A binder for this site on ComEC/Rec2, a DNA internalization-related competence protein from Gammaproteobacteria, faced a mixed chemical problem. Aliphatic side chains lay among charged groups, amides and open loop backbone, so covering the nonpolar surface risked taking water away from polar groups that needed partners.

The target sequence was: MLSSAPLQLAAYNATQCYAGYSWEWDQVRFQFLSPPKPMFQNENNNSCVLRISTSESSILLTGDIERAAENYLVQNASENLLSDILIAPHHGSKTSSSMSFLAQVNPQLILIPADAPNRFGFPHAEVIDRYKVISAHYLITGETGAISIKLANTKIQLESYRN

The starting nanobody (VHH) was: QVQLVESGGGVVQPGRSLRLSCAASGFTGPIRYMGWYRQAPGKQRELVARIASLLGLTNYADSVKGRFTISRDNSKNTMYLQMNSLKPEDTAVYYCAAVIVDGSFRASDHWGQGTQVTVSS

A model of the two together, with the target as the first chain:
């Protein structure tokens, strides 16, 4: 039910994603946590960071953020970082997923948007090692295919779309 | 006030089984994780097994994988650790732990007082 409107954020206007903007739709809360004003120098760090939550479930969408944005989030948004599902920043690149960020998000499941195989070698092995330190489960979309996330009745449902 | 009460510890011979239980009460928000940690004399506390609220995802220490099974009865807010094929190396104080999230999305860690498991011939 809730997945049809809010999760189609690809057409969302990026100028509306500054930290502090939030809204609710059908008992789902949406909060932009980054970028700040003024924005970072590095364009990747200016990815929209969106937290989507219900009373019992939460997802953090991170785009291609790197350590500068992660440090900002840890320092300025720590009370809002805890999330059940983390979309791995920067496709699991080692320039991202610092231990301090992962610890504050403390995800139960990490979804890594990366092809299998891919020419960049994502996710990097050291990032996977960091997931293991925090005992997080992870799935690589190139191996599972497309993953649909449904927020129904406070519970998260995952569906894989690959043969 | 959050309370975690462990039971089921004891002294057993190698190769035998024990089942630990942890009953949770006094919480006002969802339990994000429940798990078992253990601490042997002179060692740091280590994760043995945990179970997440999300999809019932489980994690096990390599040393217990295939021998121990964690489960949770949500209707009773009780977590279990079935420990099979026990070894002397499993001797430790076992602690029940829970991570609970309040209405402000803050996580807090909660621990039981521990139950002794001793595996010796």
């Amino acid at each position: 039910m809730l997945s049809s409107a809010p999760l189609q954020l690809a057409a969302y206007n990026a100028t509306q994603c500054y930290a502090g903007y939030s809204w609710e739709w059908d008992q789902v809360r949406f909060q932009f946590l980054s970028p700040p004003k003024p924005m970072f120098q590095n364009e990747n760090n200016n990815s929209c960071v969106l937290r989507i939550s219900t009373s019992e479930s939460s997802i953090l969408l991170t785009g291609d953020i790197e350590r500068a944005a992660e440090n900002y989030l840890v320092q300025n948004a720590s009370e809002n970082l805890l999330s059940d599902i983390l979309i791995a920043p920067h496709h699991g690149s080692k320039t991202s997923s610092s231990m301090s960020f992962l610890a504050q998000v403390n995800p139960q499941l990490i979804l890594i948007p990366a092809d299998a195989p891919n020419r960049f070698g994502f996710p990097h092995a050291e990032v996977i090692d960091r997931y293991k330190v925090i005992s997080a489960h992870y799935l690589i979309t190139g191996e599972t295919g497309a993953i649909s996330i449904k927020l129904a009745n406070t519970k998260i449902q995952l569906e894989s779309y690959r043969n | 006030q959050v309370q975690l009460v462990e039971s089921g510890g004891g002294v057993v011979q190698p190769g035998r089984s024990l089942r630990l239980s942890c009953a949770a009460s006094g919480f006002t928000g969802p339990i994000r994780y429940m798990g078992w940690y253990r601490q042997a004399p002179g060692k740091q506390r280590e994760l043995v097994a945990r179970i997440a609220s999300l999809l019932g995802l489980t994690n096990y220490a390599d040393s217990v994988k295939g021998r121990f099974t964690i489960s949770r009865d949500n209707s009773k807010n009780t977590m279990y650790l079935q420990m099979n094929s026990l070894k002397p190396e499993d001797t430790a104080v076992y602690y029940c732990a829970a991570v609970i999230v309040d209405g402000s999305f803050r996580a807090s860690d909660h621990w039981g007082q521990g139950t002794q498991v001793t595996v010796s011939s």

All structures were predicted, and each verdict on binding was computed from the modelled interface rather than measured. Numbering runs sequentially along each chain and follows no antibody scheme. Each variant was built on, and compared with, the best design up to that point, called the baseline. Substituted residues always belong to the binder.

The first variant combined Y33H in CDR1 with L55F in CDR2. Tyr33 had rested against target Gln108, and Leu55 against target Leu158. The modelled interface improved, and both substitutions were carried forward. His33 only grazed Gln108, while Phe55 spread across the target's strand residues Leu109, Ile156 and Leu158. Fuller coverage of the aliphatic patch by the larger ring was a plausible cause, although neither substitution was tested alone.

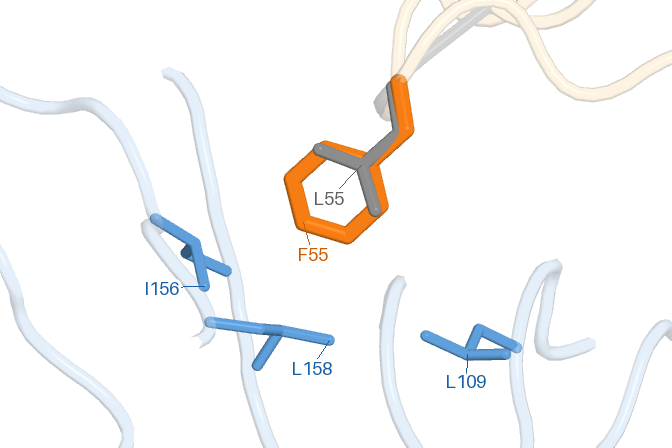
L55F beside target Leu109, Ile156 and Leu158, with the old side chain gray, the new one orange and target residues blue. The close-ups each come from a single predicted structure, whose polar contacts are dashed; the description keeps to bonds found in a majority of the models.

R32S in CDR1 was paired with S104V in CDR3. Arg32 had formed a salt bridge with target Asp84, hydrogen-bonded to the backbone of target Ser83 and Asn106, and lain against target Leu82 and Gln108. Ser104 had scarcely reached target Glu79. The variant came out far behind in the prediction and could not be placed reliably on the target. Serine was probably too short to replace arginine's network, though the valine may have contributed.

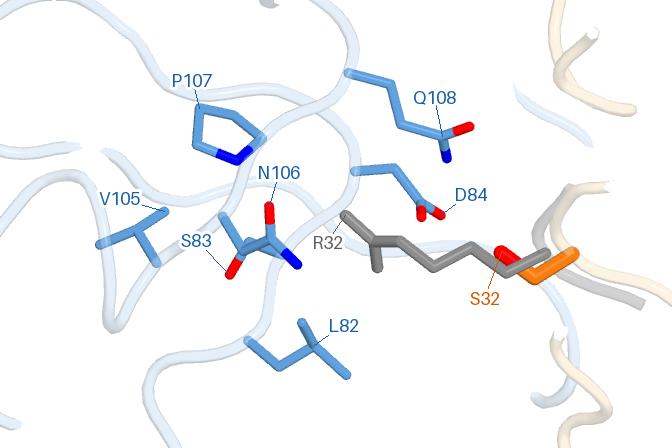
R32S laid onto the baseline pose, with target Leu82, Ser83, Asp84, Asn106 and Gln108.

V101I enlarged a CDR3 residue that had leaned on target Leu82. The variant finished about level in silico, so valine stayed. Despite its extra carbon, Ile101 made only marginal contact with Leu82. Added bulk seemed to offer nothing here.

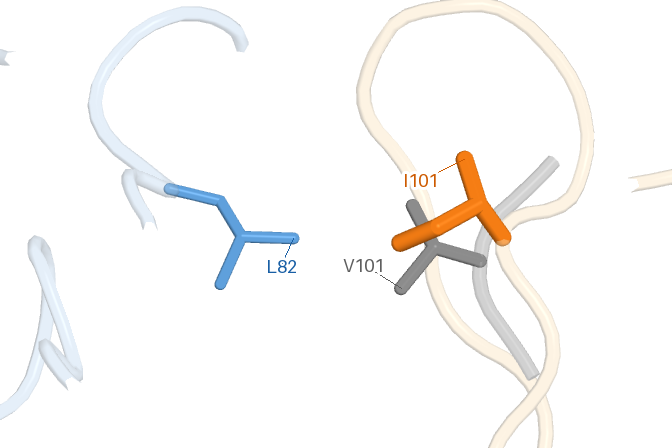
V101I next to target Leu82.

A52P and F105N were introduced together. Ala52 in CDR2 had brushed target Gln108, and Phe105 in CDR3 had covered the target's Arg51 and Ser53. The modelled interface deteriorated sharply, leaving no trustworthy pose from which to read contacts. Proline restricts the backbone and removes its amide hydrogen, so it may have distorted CDR2, but this pair alone could not assign the blame.

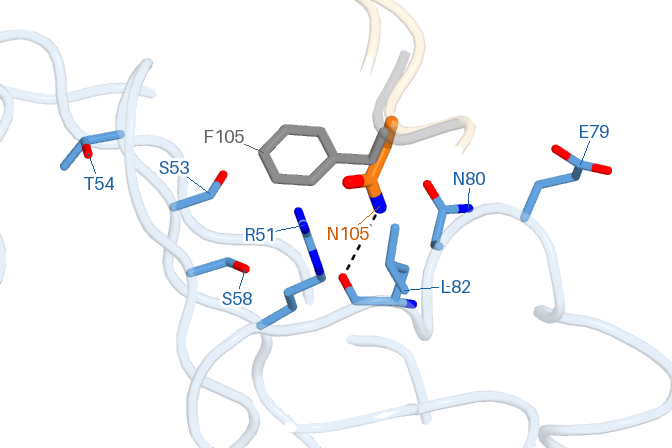
F105N among target Arg51, Ser53, Glu79 and Leu82.

Another variant joined R50Y in CDR2 to F105Q. Arg50 had hydrogen-bonded to the backbone of target Ser135, while Phe105 had sat on target Arg51 and Ser53. It underperformed in silico. Tyr50 kept the backbone bond and packed against Ser135, but Gln105 hardly met target Glu79 and Leu82, and binder Asn59 lost its own bond to Ser135. These losses may have outweighed the contacts gained around target Asn106 and Gln108.

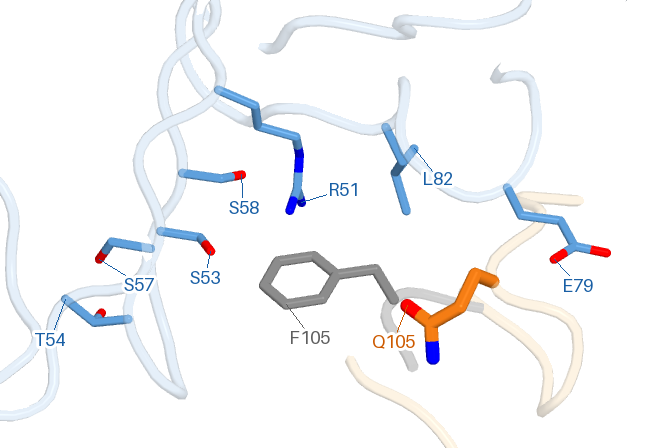
F105Q with target Arg51, Ser53, Glu79 and Leu82.

L54W in CDR2 was tried with V101L. Leu54 had nestled against target Asp84 and Gln108, and Val101 against target Leu82. The pair fell far behind in the prediction, and no dependable complex emerged. The bulky indole may not have fitted, especially as isoleucine had been tolerated at 101, although leucine's different branching could also have mattered.

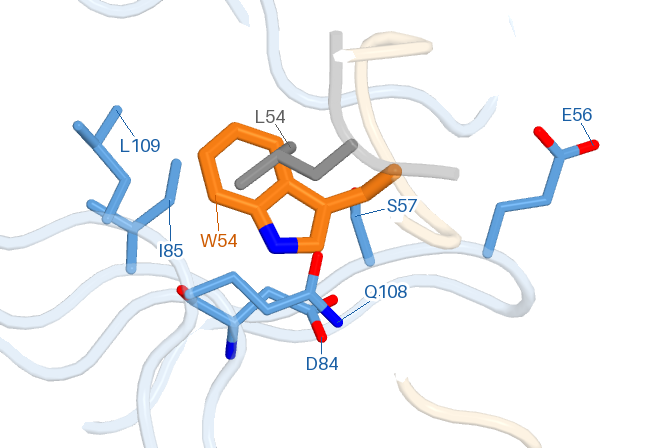
L54W near target Asp84, Ile85, Gln108 and Leu109.

P30Y and R32Y placed two tyrosines in CDR1. Pro30 had just reached target Ser55, whereas Arg32 held the salt bridge to target Asp84 and two bonds to the target backbone. The pair came out ahead in the prediction and became the baseline. Tyr30 lay against target Glu56. Tyr32 packed against target Leu82, Asp84 and Gln108 and bonded to the backbone of Ser83, Asp84 and Asn106, while binder Ser53 gained hydrogen bonds to target Gln108. A charge at position 32 was apparently dispensable when tyrosine supplied both packing and polar contacts, though the two substitutions were not separated.

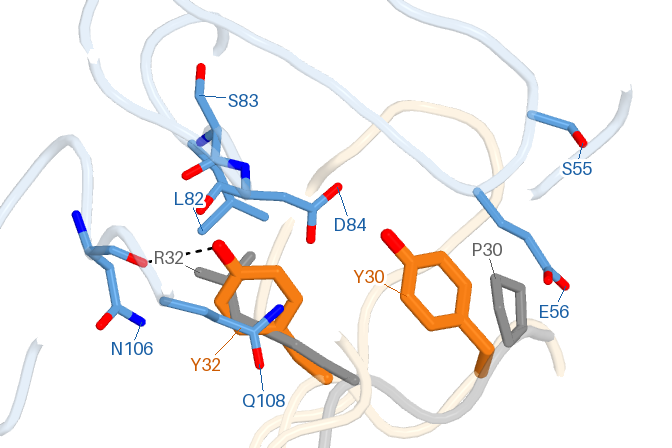
R32Y and P30Y with target Glu56, Leu82, Ser83, Asp84, Asn106 and Gln108.

F105N was then made alone, replacing a ring that now rested on target Ser55. The variant outperformed the baseline in silico and was kept. Asn105 hydrogen-bonded to target Arg51 and to the backbone of target Leu82, against which it also packed. A short amide seemed to suit this polar edge better than a ring. Its earlier result with A52P therefore probably reflected the proline, although the baseline had since changed.

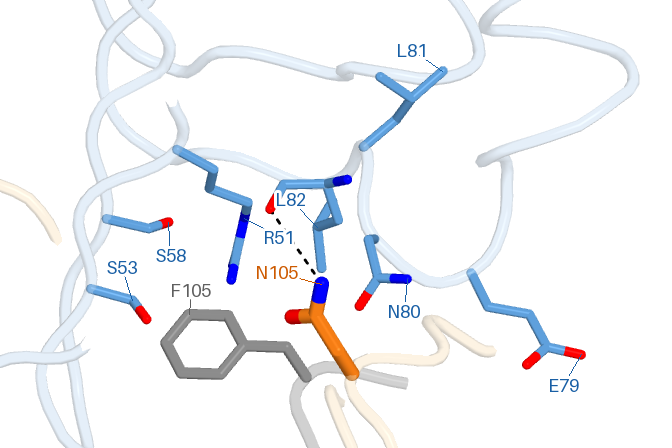
F105N beside target Arg51, Glu79, Asn80, Leu81 and Leu82.

R50N and L54Q altered two CDR2 positions. Arg50 had bonded to and packed against target Ser135, while Leu54 had contacted target Asp84, Ile85, Gln108 and Leu109. The modelled interface deteriorated greatly. Asn50 scarcely reached Ser135. Gln54 found hydrogen bonds to target Glu56, Ser57 and Gln108 but left Ile85 and Leu109. The new bonds apparently could not compensate for the lost reach and nonpolar packing.

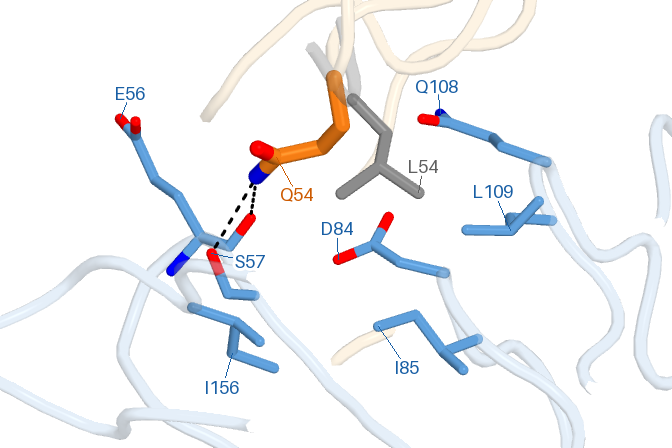
L54Q among target Glu56, Ser57, Asp84, Ile85, Gln108 and Leu109.

S53T and L57P also lay in CDR2. Binder Ser53 had made two hydrogen bonds to target Gln108, and binder Leu57 had leaned on target His137. This variant underperformed by a wide margin in silico, and its placement was uncertain. Proline may have disturbed the neighbouring backbone bond from binder Thr58 to His137, or threonine's methyl group may have crowded Gln108.

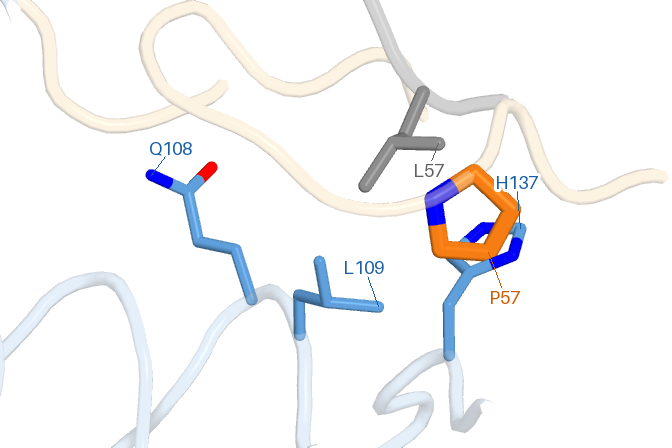
L57P laid onto the baseline pose, with target Gln108, Leu109 and His137.

S53G and L54I changed adjacent residues, the serine bonded to target Gln108 and the leucine spanning target Asp84, Ile85, Gln108 and Leu109. The variant came out behind in the prediction. Gly53 lost both hydrogen bonds, and Ile54 retained only Asp84 and Gln108, although binder Phe55 picked up target Ile85. A looser loop, a less suitable branch point, or both could have been responsible.

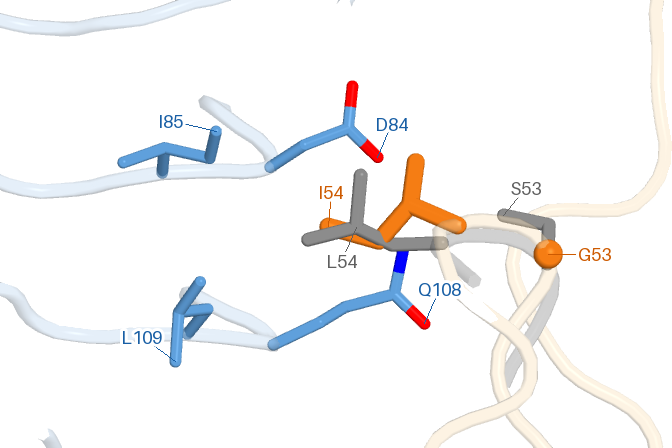
L54I and S53G beside target Asp84, Ile85, Gln108 and Leu109.

Y32R was combined with V101A. Tyr32 had covered target Leu82, Asp84, Asn106 and Gln108, and Val101 had shared Leu82. The modelled interface deteriorated. Arg32 restored the Asp84 salt bridge and kept the backbone bonds, but packed only against Leu82. Ala101 made no consistent contact, and binder Ser53 lost its bonds to target Gln108. The salt bridge seemed insufficient to offset these combined losses.

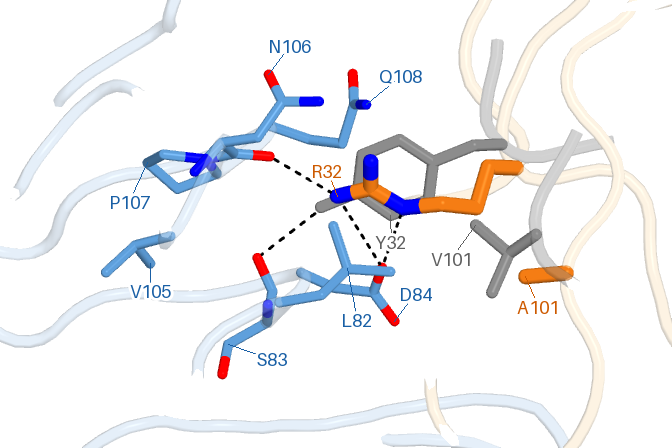
Y32R and V101A with target Leu82, Ser83, Asp84, Asn106 and Gln108.

R50Y appeared again, this time with T58S in CDR2. Arg50 had engaged target Ser135, and the backbone of Thr58 had bonded to target His137. The variant came out far behind in the prediction. Binder Ser58 preserved that bond, but Tyr50 merely grazed Ser135, and binder Asn59 stopped packing against His137. Every variant lacking Arg50 had fared worse, suggesting that its long, flexible hydrogen-bond donor suited this spot, though it was never replaced alone.

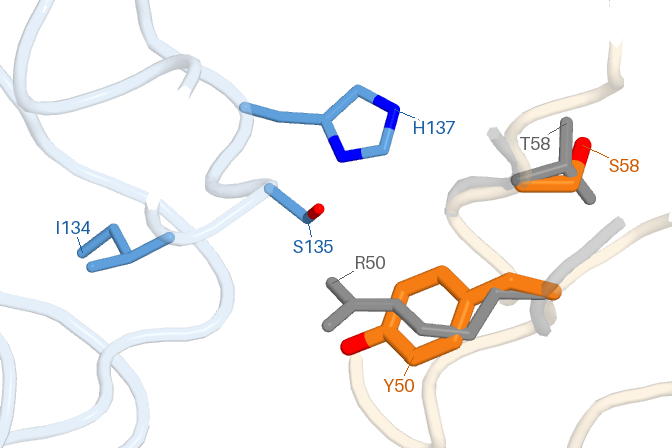
R50Y and T58S near target Ile134, Ser135 and His137.

L54S and F55I introduced smaller side chains into CDR2. Leu54 had lain across target Asp84, Ile85, Gln108 and Leu109, and Phe55 on target Ile156 and Leu158. In silico, the pair underperformed heavily and yielded no reliable pose. Trimming both residues probably removed too much of the nonpolar surface facing the target's strands.

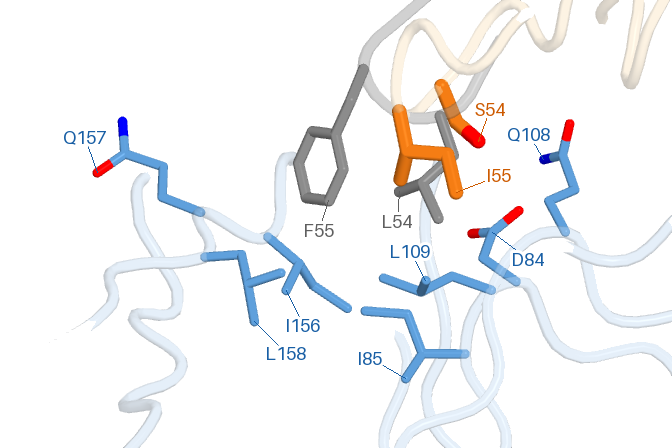
L54S and F55I laid onto the baseline pose, with target Ile85, Gln108, Leu109, Ile156 and Leu158.

Y30R replaced a CDR1 tyrosine that by now only skimmed target Ser55, Glu56 and Asp84. The modelled interface improved, and the substitution joined the baseline. Arg30 formed a salt bridge with Asp84, lay along Glu56 and bonded to its backbone. Binder Asn105 also gained a bond to the backbone of target Glu79. Position 30 apparently let a positive charge reach this acidic patch without sacrificing the packing of binder Tyr32.

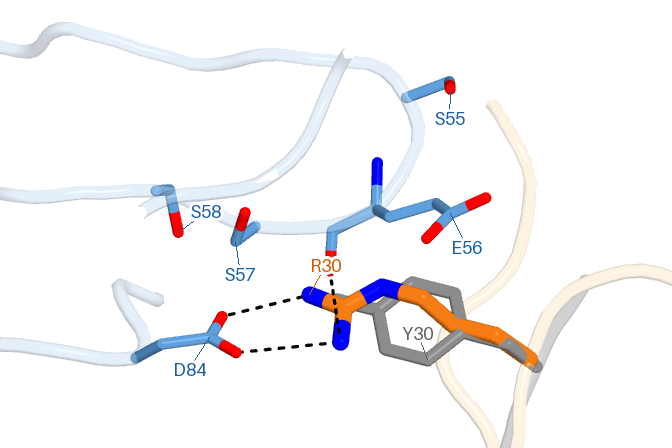
Y30R beside target Ser55, Glu56 and Asp84.

S104G removed a CDR3 side chain at the fringe of target Glu79. The prediction was essentially unchanged, and serine was retained. Gly104 was just as peripheral, suggesting that this side chain contributed little.

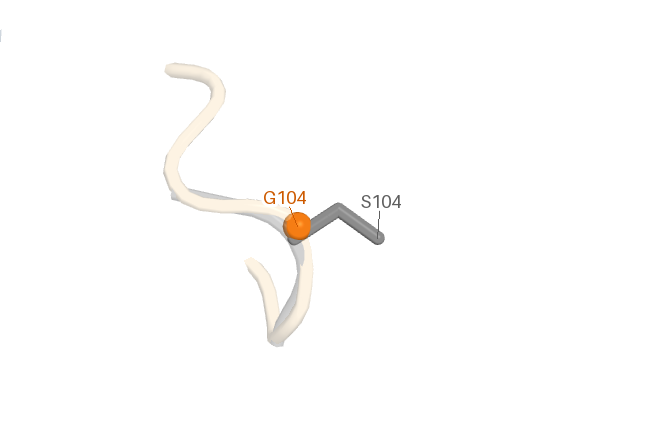
S104G, with no target residue close enough to be drawn.

N105F and A107N were both in CDR3. Asn105 had bonded to target Arg51 and the backbone of target Glu79 and Leu82, while Ala107 had brushed Leu82. The variant underperformed in silico. Phe105 covered target Arg51, Ser57, Ser58 and Leu82 but made none of those hydrogen bonds, and Asn107 added only faint contacts. In agreement with the single F105N variant, packing seemed a poor exchange for polar bonds here.

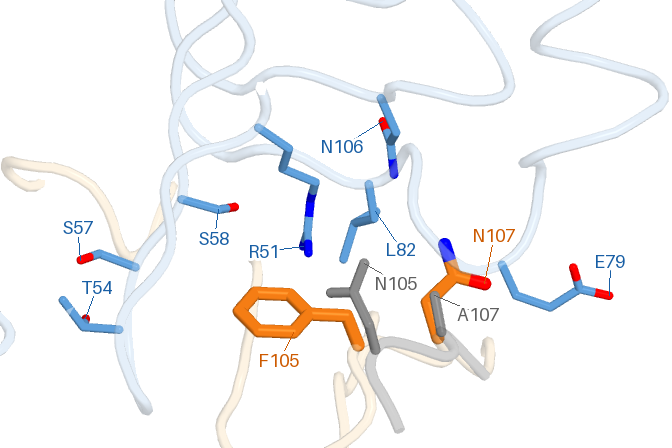
N105F and A107N with target Arg51, Ser57, Ser58, Glu79, Leu82 and Asn106.

The best design overall carried P30R, R32Y, Y33H, L55F and F105N. It came out far ahead of the start in the prediction, with a confidently modelled interface.

Its sequence was: QVQLVESGGGVVQPGRSLRLSCAASGFTGRIYHMGWYRQAPGKQRELVARIASLFGLTNYADSVKGRFTISRDNSKNTMYLQMNSLKPEDTAVYYCAAVIVDGSNRASDHWGQGTQVTVSS

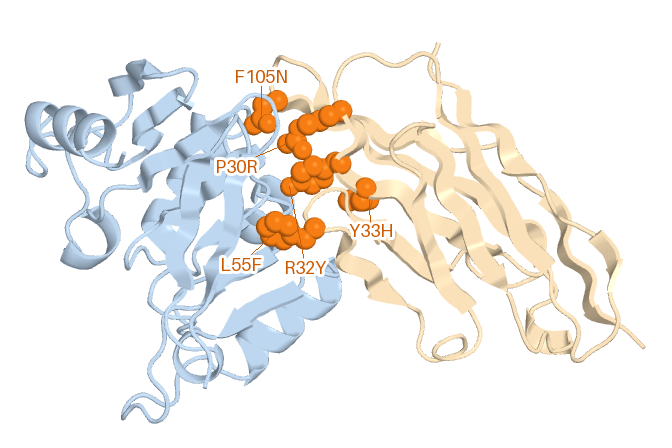
The whole final complex, with the target pale blue, the binder pale orange and the side chains that differ from the start as orange spheres.

The predictions favored a binder that covered the target's aliphatic strand residues while hydrogen-bonding to the surrounding loops. In CDR1, that meant arginine at 30 for target Glu56 and Asp84, and tyrosine at 32 to combine packing on target Leu82 and Gln108 with bonds to the nearby backbone. In CDR2, leucine at 54 and phenylalanine at 55 covered target Ile85, Leu109 and Leu158. Around them, binder Arg50 reached target Ser135, the small residues at 52 and 53 met target Gln108, and residues 57 to 59 held target His137. In CDR3, valine sufficed at 101, and position 105 was best served by asparagine's short amide.

The predictions disfavored variants with proline in CDR2, serine at 32, or any tested replacement of Arg50 or Leu54, although all that evidence came from paired substitutions. The preferences isolated by single substitutions were for a positive charge at 30 and a compact hydrogen-bonding group at 105, each in place of an aromatic ring.